The binder, a nanobody, covers a patch of strands and loops on a FecR domain-containing protein from an unclassified member of the Acidobacteriota.

Target sequence: MTSIQPATVPSAAVLSTWQSHTWDNGISLTQVSALDRVFVRTRNSLYEIIVSSPASGDVLVRGGEFFPEFTSARVAGATLGGSFLKLRSIHVGFRLELSLGQSFVLTSPVERIDVATDVSVSG

Starting nanobody: QVQLQESGGGLVQAGGSLRLSCAASGTIRSTDEMGWYRQAPGKEREFVAAISYGGDTDYADSVKGRFTISRDNAKNTVYLQMNSLKPEDTAVYYCAVIRFSSDGDAALDYWGQGTQVTVSS

Computed backbone of the complex, before any changes:
Amino acid sequence: MTSIQPATVPSAAVLSTWQSHTWDNGISLTQVSALDRVFVRTRNSLYEIIVSSPASGDVLVRGGEFFPEFTSARVAGATLGGSFLKLRSIHVGFRLELSLGQSFVLTSPVERIDVATDVSVSG
Amino acid sequence: QVQLQESGGGLVQAGGSLRLSCAASGTIRSTDEMGWYRQAPGKEREFVAAISYGGDTDYADSVKGRFTISRDNAKNTVYLQMNSLKPEDTAVYYCAVIRFSSDGDAALDYWGQGTQVTVSS
């Protein structure tokens, strides 16, 4: 299991801090394998994410109030809640955005990311 | 669930005005916010304006003084009056309802299908 530890994050979501940020405290979904499990802890919730398609960011997600059972979604990316979105990635200190067609869920800032690459996944 | 229907978009000359409307169906809670976002081709989604049930408003800096958001709680309808339109206001405008989780840890945003606003010079 690969764990992403907390790191410094930008203090504000403005263009200059966004562009100069060293995106090294998270993962891109394009860098994991299909069926990998990604565990994302926020202030009050643990999201369990099964990566269906790394290229598109399609996942099954369970956790928090809005995902009581595994639900099809797409990892849209990491954001501070403003206009900027780091596509198809999850980063500590940023909010996770999950799209559901005509709606999306925005979490509180991510506190921890654990990646399980174990192929013994049971549903 | 919440369903949203925007109207009022169209083509307008720079300096002109448009009024967008969005009717929400389903249950709208007094803690839900209503608002508008926009997305131009090739760009990320941008916050435009939001209004609480009690009428408190917030605007993006790029639209302050030109755009006015309002809501009619009896009709579950939100409006965006857009004045002094500029070519950079060209985008698909989406109505949104923002529902917060009970513990505040997450938000679920409902979006309409969008209405095109095109501002020609």
């Amino acid at each position: 299991m690969t764990s992403i530890q907390p790191a410094t994050v930008p203090s504000a979501a403005v263009l200059s801090t966004w562009q100069s940020h060293t995106w090294d405290n998270g993962i891109s979904l394009t860098q994991v394998s299909a069926l990998d499990r990604v565990f994302v802890r926020t202030r009050n919730s643990l999201y369990e994410i099964i990566v269906s398609s790394p290229a598109s960011g399609d996942v099954l997600v369970r956790g928090g109030e809005f995902f009581p059972e595994f639900t099809s979604a797409r990892v849209a990316g990491a954001t501070l809640g403003g206009s900027f979105l780091k596509l198809r990635s999850i980063h500590v200190g940023f909010r996770l955005e999950l799209s559901l067609g005509q709606s999306f869920v925005l979490t509180s800032p991510v506190e921890r990311i654990d990646v399980a690459t174990d192929v013994s996944v049971s549903g | 669930q919440v369903q949203l229907q925007e109207s009022g978009g169209g083509l307008v000359q720079a300096g002109g005005s448009l009024r967008l409307s969005c009717a929400a169906s389903g249950t709208i809670r007094s803690t839900d916010e209503m608002g508008w976002y926009r997305q131009a081709p090739g760009k990320e989604r941008e916050f435009v304006a939001a209004i609480s049930y009690g009428g408190d408003t917030d605007y993006a800096d790029s639209v302050k003084g030109r755009f006015t958001i309002s809501r009619d709680n009896a009709k579950n309808t939100v409006y965006l009056q857009m004045n002094s339109l500029k070519p950079e206001d060209t985008a698909v405008y989406y109505c949104a309802v923002i529902r917060f989780s009970s513990d505040g840890d997450a938000a679920l945003d409902y979006w309409g299908q969008g209405t095109q606003v095109t501002v020609s010079s």

Numbering runs sequentially along each chain, not by an antibody scheme. The nanobody's CDR3 loop pairs backbone to backbone with the target strand carrying Phe104 and Leu106, and reaches the target loops around Asn44, Glu65 and Phe66. Its framework meets target Phe84 and Glu97. All structures and outcomes here are computed, not measured, and may not reflect real binding.

Each mutant is built on and compared with the incumbent, the best design so far. Mutations are always in the binder.

## Mutant 1

Q: What do S101K and D105L do in CDR3?

A: The mutant is predicted to bind far more weakly, with no reliable pose. Binder Ser101 rests on target Glu65 and Phe66, while binder Asp105 hydrogen-bonds to target Thr42, Ser45, Ser108 and the Arg43–Asn44 backbone. Leucine's side chain cannot make such bonds and lysine may crowd its site, but their effects cannot be separated.

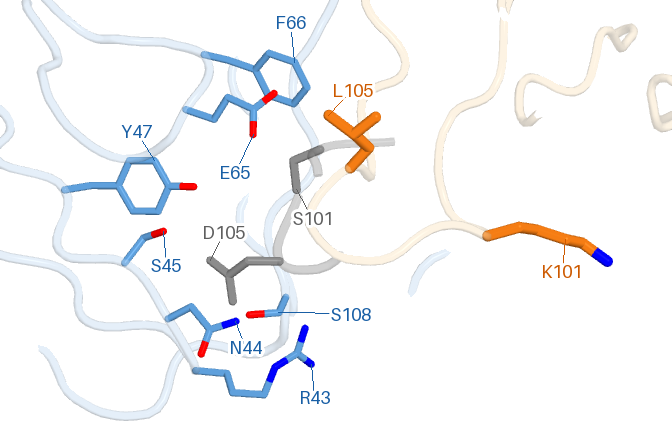
D105L and S101K overlaid on the earlier pose near target Asn44, Glu65 and Ser108, with old side chains gray, new ones orange and target residues blue. Dashes in these pictures mark polar contacts in a single prediction; the text counts only contacts that most of the models share.

## Mutant 2

Q: How do S101L, S102R, D103R and A106V fare?

A: They are expected to reduce affinity sharply, and no convincing complex forms. All four enlarge side chains that touch target Asn44, Glu65 or Phe66. Crowding may contribute, as may losing binder Ser102's side-chain hydrogen bond to target Glu65.

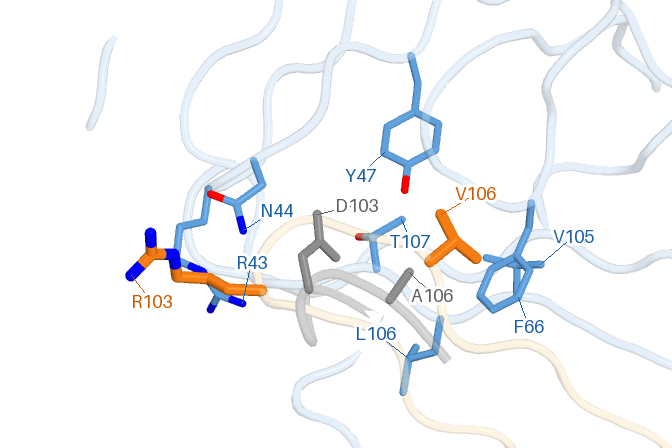
A106V and D103R on the earlier pose, near target Asn44 and Phe66.

## Mutant 3

Q: What about F100Y, D103I, A106T and L108T?

A: This mutant underperforms badly in silico, and its placement is uncertain. Binder Ala106 and Leu108 pack against target Phe66, which binder Phe100 only grazes. Added hydroxyls may suit that aromatic ring poorly, though exchanging Asp103 beside target Asn44 could also matter.

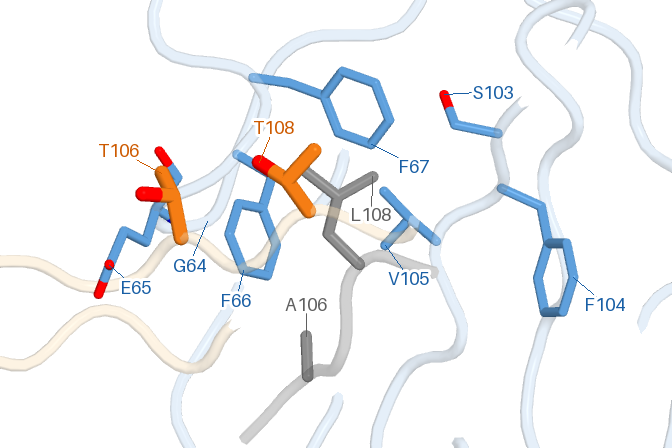
A106T and L108T on the earlier pose, near target Phe66 and Val105.

## Mutant 4

Q: What happens with S102Q and D109G?

A: The pair is predicted to boost binding and joins the incumbent. Binder Gln102 keeps only the backbone hydrogen bond to target Glu65. Binder Gly109 retains backbone pairing with target Phe104, and binder Ile98 now packs on that ring. Replacing a charged neighbour with a hydrophobic one plausibly helps, though neither mutation is tested alone.

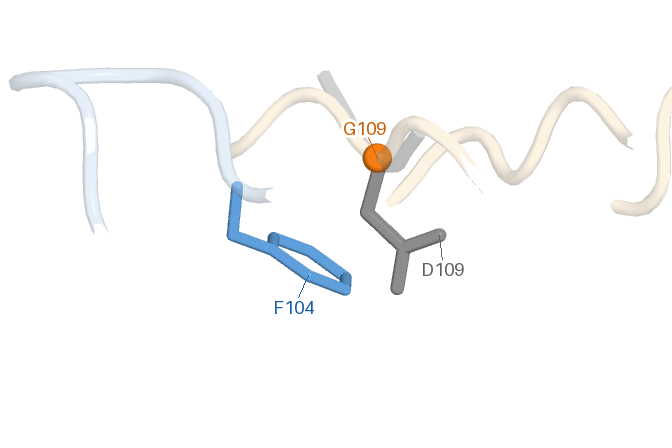
D109G beside target Phe104.

## Mutant 5

Q: What does L108Q do on its own?

A: It is expected to make a weaker binder. Binder Leu108 packs on target Phe66, and glutamine touches both Phe66 and Val105. Contact survives, so the likely cost is a polar amide on a hydrophobic surface.

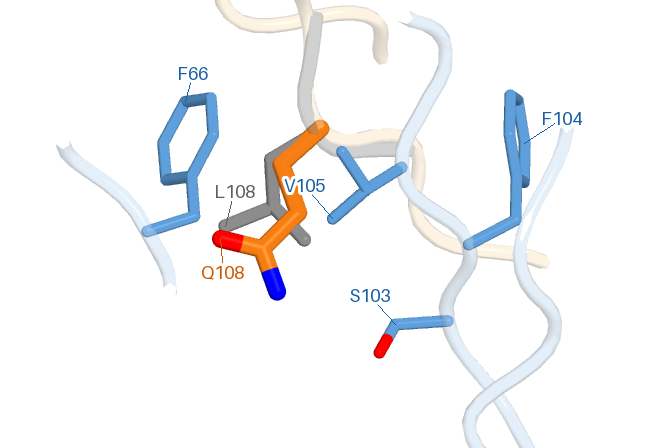
L108Q beside target Phe66 and Val105.

## Mutant 6

Q: And A107P, next door?

A: It is predicted to diminish binding drastically, leaving no dependable pose. Binder Ala107 pairs with the backbone of target Leu106. Proline lacks an amide hydrogen and restricts backbone shape, so it probably breaks this strand pairing.

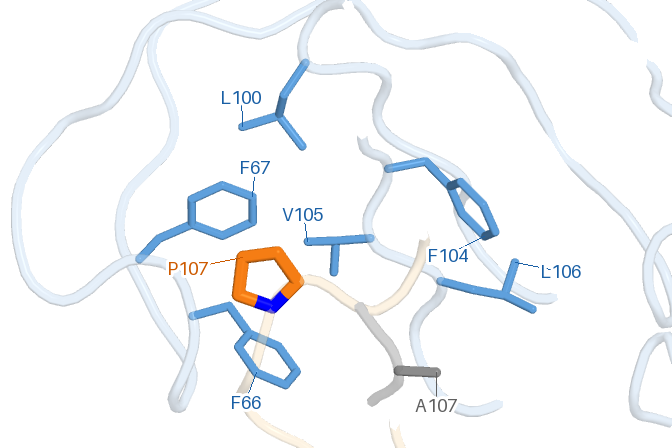
A107P on the earlier pose, near target Val105 and Leu106.

## Mutant 7

Q: What comes of S101P with D105Q?

A: Predicted binding is about the same, and the incumbent stays. Binder Pro101 loses steady contact, Gln105 merely rests on target Asn44, and binder Gln102 releases target Glu65. The pose shifts, bringing binder Arg45, Glu46 and Ile98 against target Leu85, Phe84 and Leu106, respectively. This hydrophobic packing may offset the lost hydrogen bonds.

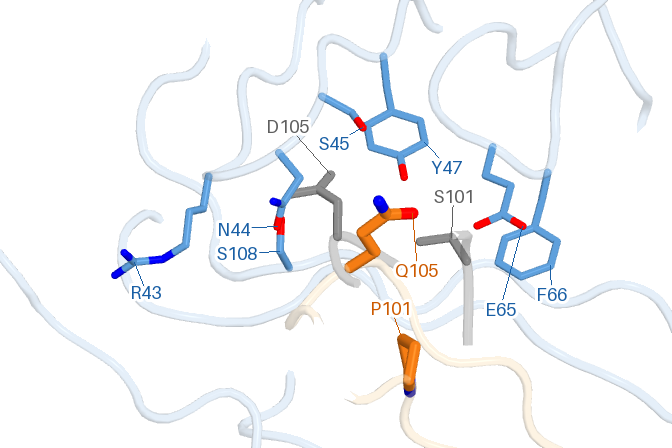
D105Q and S101P near target Asn44, Glu65 and Phe66.

## Mutant 8

Q: How does S101A alone compare?

A: It is predicted to bind more tightly and becomes the incumbent. Alanine still packs on target Glu65 and Phe66, and shedding a hydroxyl may suit the ring. Farther off, binder Arg45 gains hydrogen bonds to the backbone of target Gly82 and Phe84, and binder Phe47's backbone bonds to target Ser83, suggesting a better-seated framework.

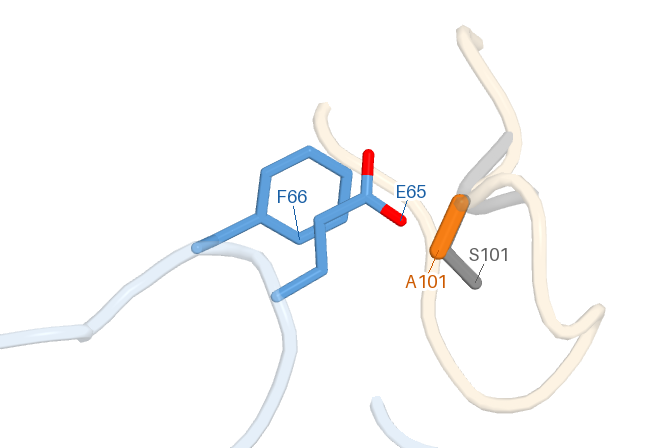
S101A beside target Glu65 and Phe66.

## Mutant 9

Q: What do L108K and G109P do together?

A: They are expected to reduce affinity greatly. Binder Lys108 puts a charge by target Phe66 and Val105. Binder Pro109 touches target Phe104 but loses glycine's pairing with it, bonding to target Ser103 instead. The pose moves, and a new salt bridge from binder Arg29 to target Glu65 apparently cannot make up for lost framework contacts with target Gly82 and Phe84.

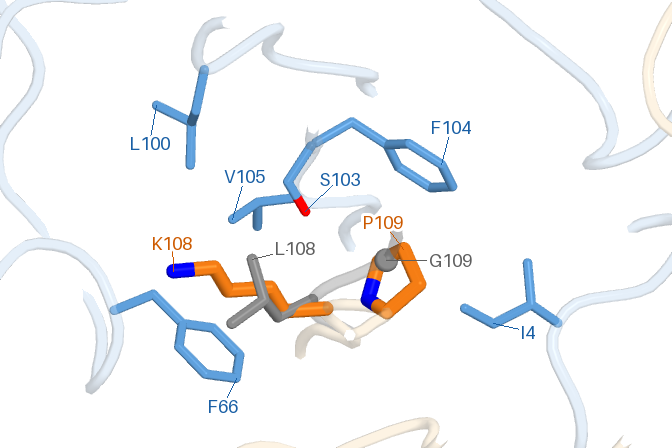
L108K and G109P near target Phe66, Phe104 and Val105.

## Mutant 10

Q: How do R99N, G104I, G109P and Y110F fare?

A: The mutant is expected to be a much weaker binder, without a credible pose. Binder Arg99 and Gly104 have little or no target contact, and Tyr110 rests on target Ser103. Proline may again disrupt pairing with target Phe104, while losing Gly104's flexibility could distort the loop.

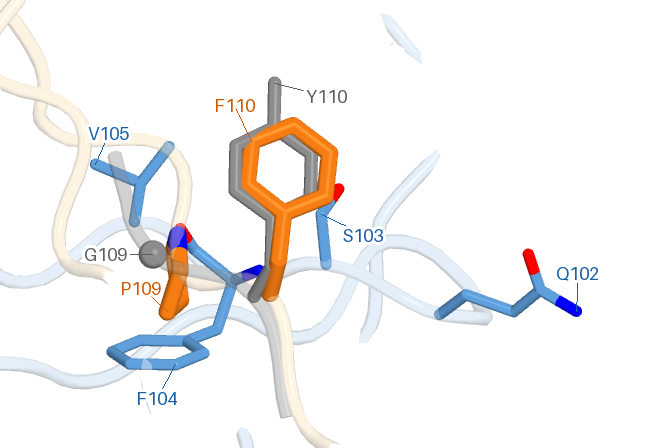
Y110F and G109P on the earlier pose, near target Ser103 and Phe104.

## Mutant 11

Q: What about T31S in CDR1 and D58K in CDR2, plus Q102S and D105N?

A: The mutant outperforms the incumbent in silico, and all four carry forward. Binder positions 31 and 58 make no lasting contact. Restored Ser102 regains its side-chain bond to target Glu65. Binder Asn105 trades aspartate's network for hydrogen bonds to target Arg95 and packing on target Ser108. Binder Asp103 leaves the like-charged target Glu65 and settles on Asn44. Less repulsion may help, but no single mutation can take the credit.

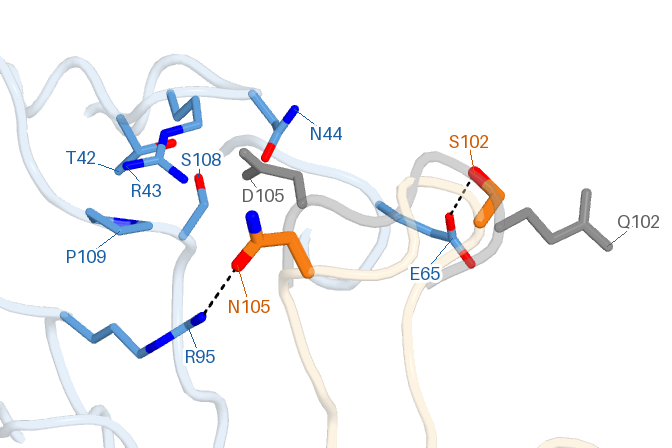
D105N and Q102S near target Glu65, Arg95 and Ser108.

## Mutant 12

Q: What does D56S do in CDR2?

A: Predicted affinity is essentially unchanged, so Asp56 stays. Neither side chain makes steady contact with the target, which probably explains the indifference.

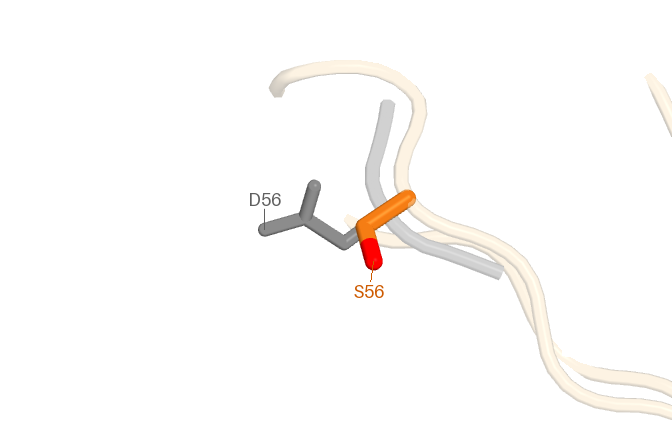
D56S, with no target residue close enough to draw.

## Mutant 13

Q: What follows from K58D, N105D, L108K and G109P?

A: The mutant is predicted to bind much more weakly, and no trustworthy pose emerges. Both aspartates appear in earlier well-docked designs, so suspicion falls on the other two mutations, which again alter the binder's hold on target Phe66 and Phe104.

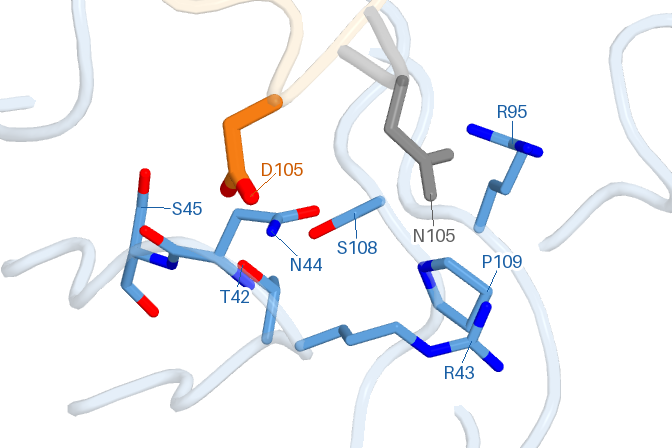
N105D on the earlier pose, near target Asn44, Arg95 and Ser108.

## Mutant 14

Q: What is the effect of A106W?

A: It is predicted to diminish binding severely, with the complex left unresolved. Binder Ala106 now sits against target Thr107, next to the paired strand. Tryptophan's double ring is probably too large to fit there.

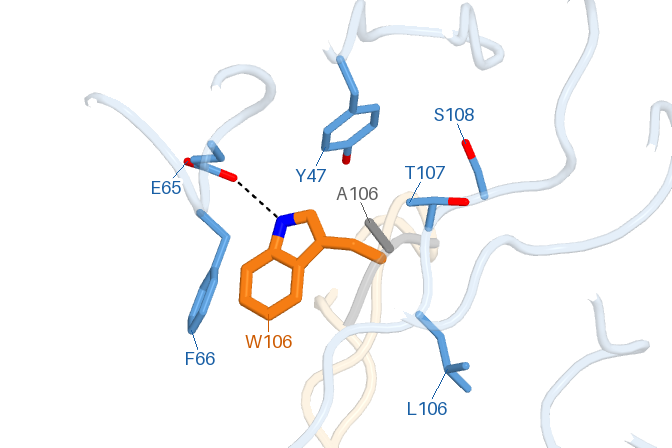
A106W on the earlier pose, near target Phe66 and Thr107.

## Mutant 15

Q: How do S102N, D103S, N105S and A106Y compare?

A: They underperform in silico. Binder Asn102 loses target Glu65, which binder Ser103 and Ser105 bond to instead, and the bonds to target Arg95 vanish. Binder Tyr106 finds room on target Glu65, Phe66 and Val105, but in a shifted pose. Framework contacts rearrange, with binder Glu44 leaving target Phe84 and Leu85, and the losses seem to outweigh the gains.

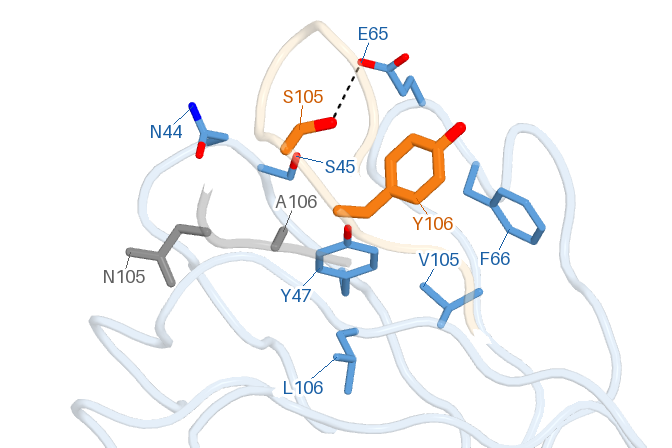
N105S and A106Y near target Glu65, Phe66 and Val105, with the old binder laid onto the new pose.

## Mutant 16

Q: What do I98W, D103M, N105V and G109L do?

A: They are expected to reduce affinity steeply, and the binder finds no reliable placement. Larger residues at binder positions 98 and 109 may compete for space on target Phe104. The other two remove polar side chains beside target Asn44 and Arg95. Any of these could contribute.

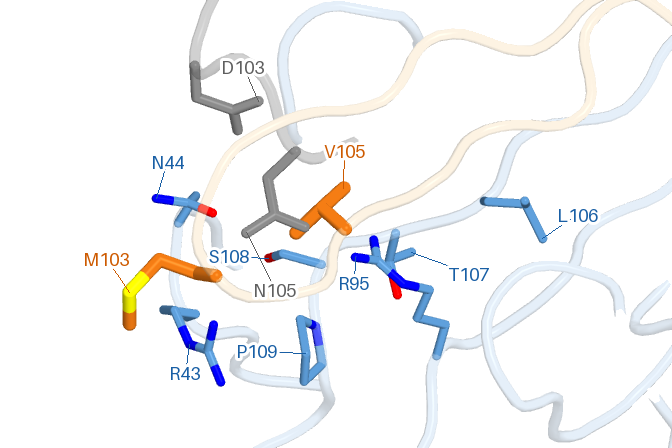
N105V and D103M on the earlier pose, near target Asn44 and Arg95.

## What the target wants

Mutant 11 is the best design overall. It carries T31S, D58K, S101A, D105N and D109G, has a confidently modelled interface, and is predicted to bind far more tightly than the starting nanobody.

Final nanobody: QVQLQESGGGLVQAGGSLRLSCAASGTIRSSDEMGWYRQAPGKEREFVAAISYGGDTKYADSVKGRFTISRDNAKNTVYLQMNSLKPEDTAVYYCAVIRFASDGNAALGYWGQGTQVTVSS

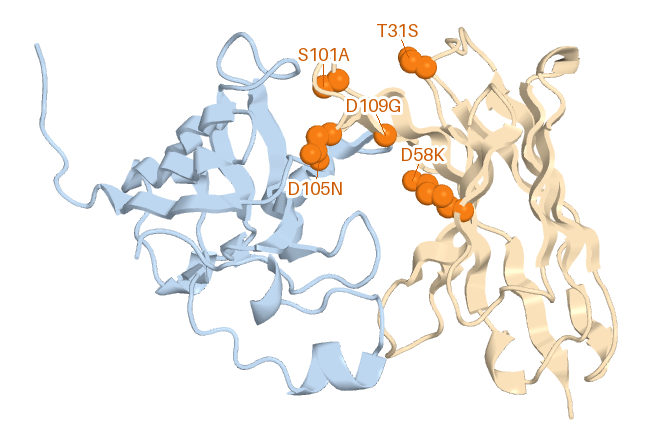
The final complex, with the target pale blue, the binder pale orange and side chains that differ from the start as orange spheres.

The predictions favor a CDR3 that extends the target's strand, with binder Ala107, Gly109 and the adjoining framework Trp111 pairing with target Leu106, Phe104 and Gln102. Around target Phe66 and Phe104 they favor nonpolar side chains: binder Ile98, Leu108 and a small Ala101. Binder position 106 does best as alanine.

Polar residues suit the loop's tip, where binder Ser102 bonds to target Glu65 and binder Asn105 to target Arg95, though other arrangements are tolerated. In the framework, binder Glu44 meets target Trp18 and Phe84, while Arg45 grips the Gly82–Phe84 loop and forms a salt bridge with target Glu97. These two positions are never mutated, so their preferences remain untested.

The predictions argue against proline at binder position 107, a polar residue at 108 and great bulk at 106. Proline at 109 also looks unfavorable, although it is only ever tried alongside other mutations.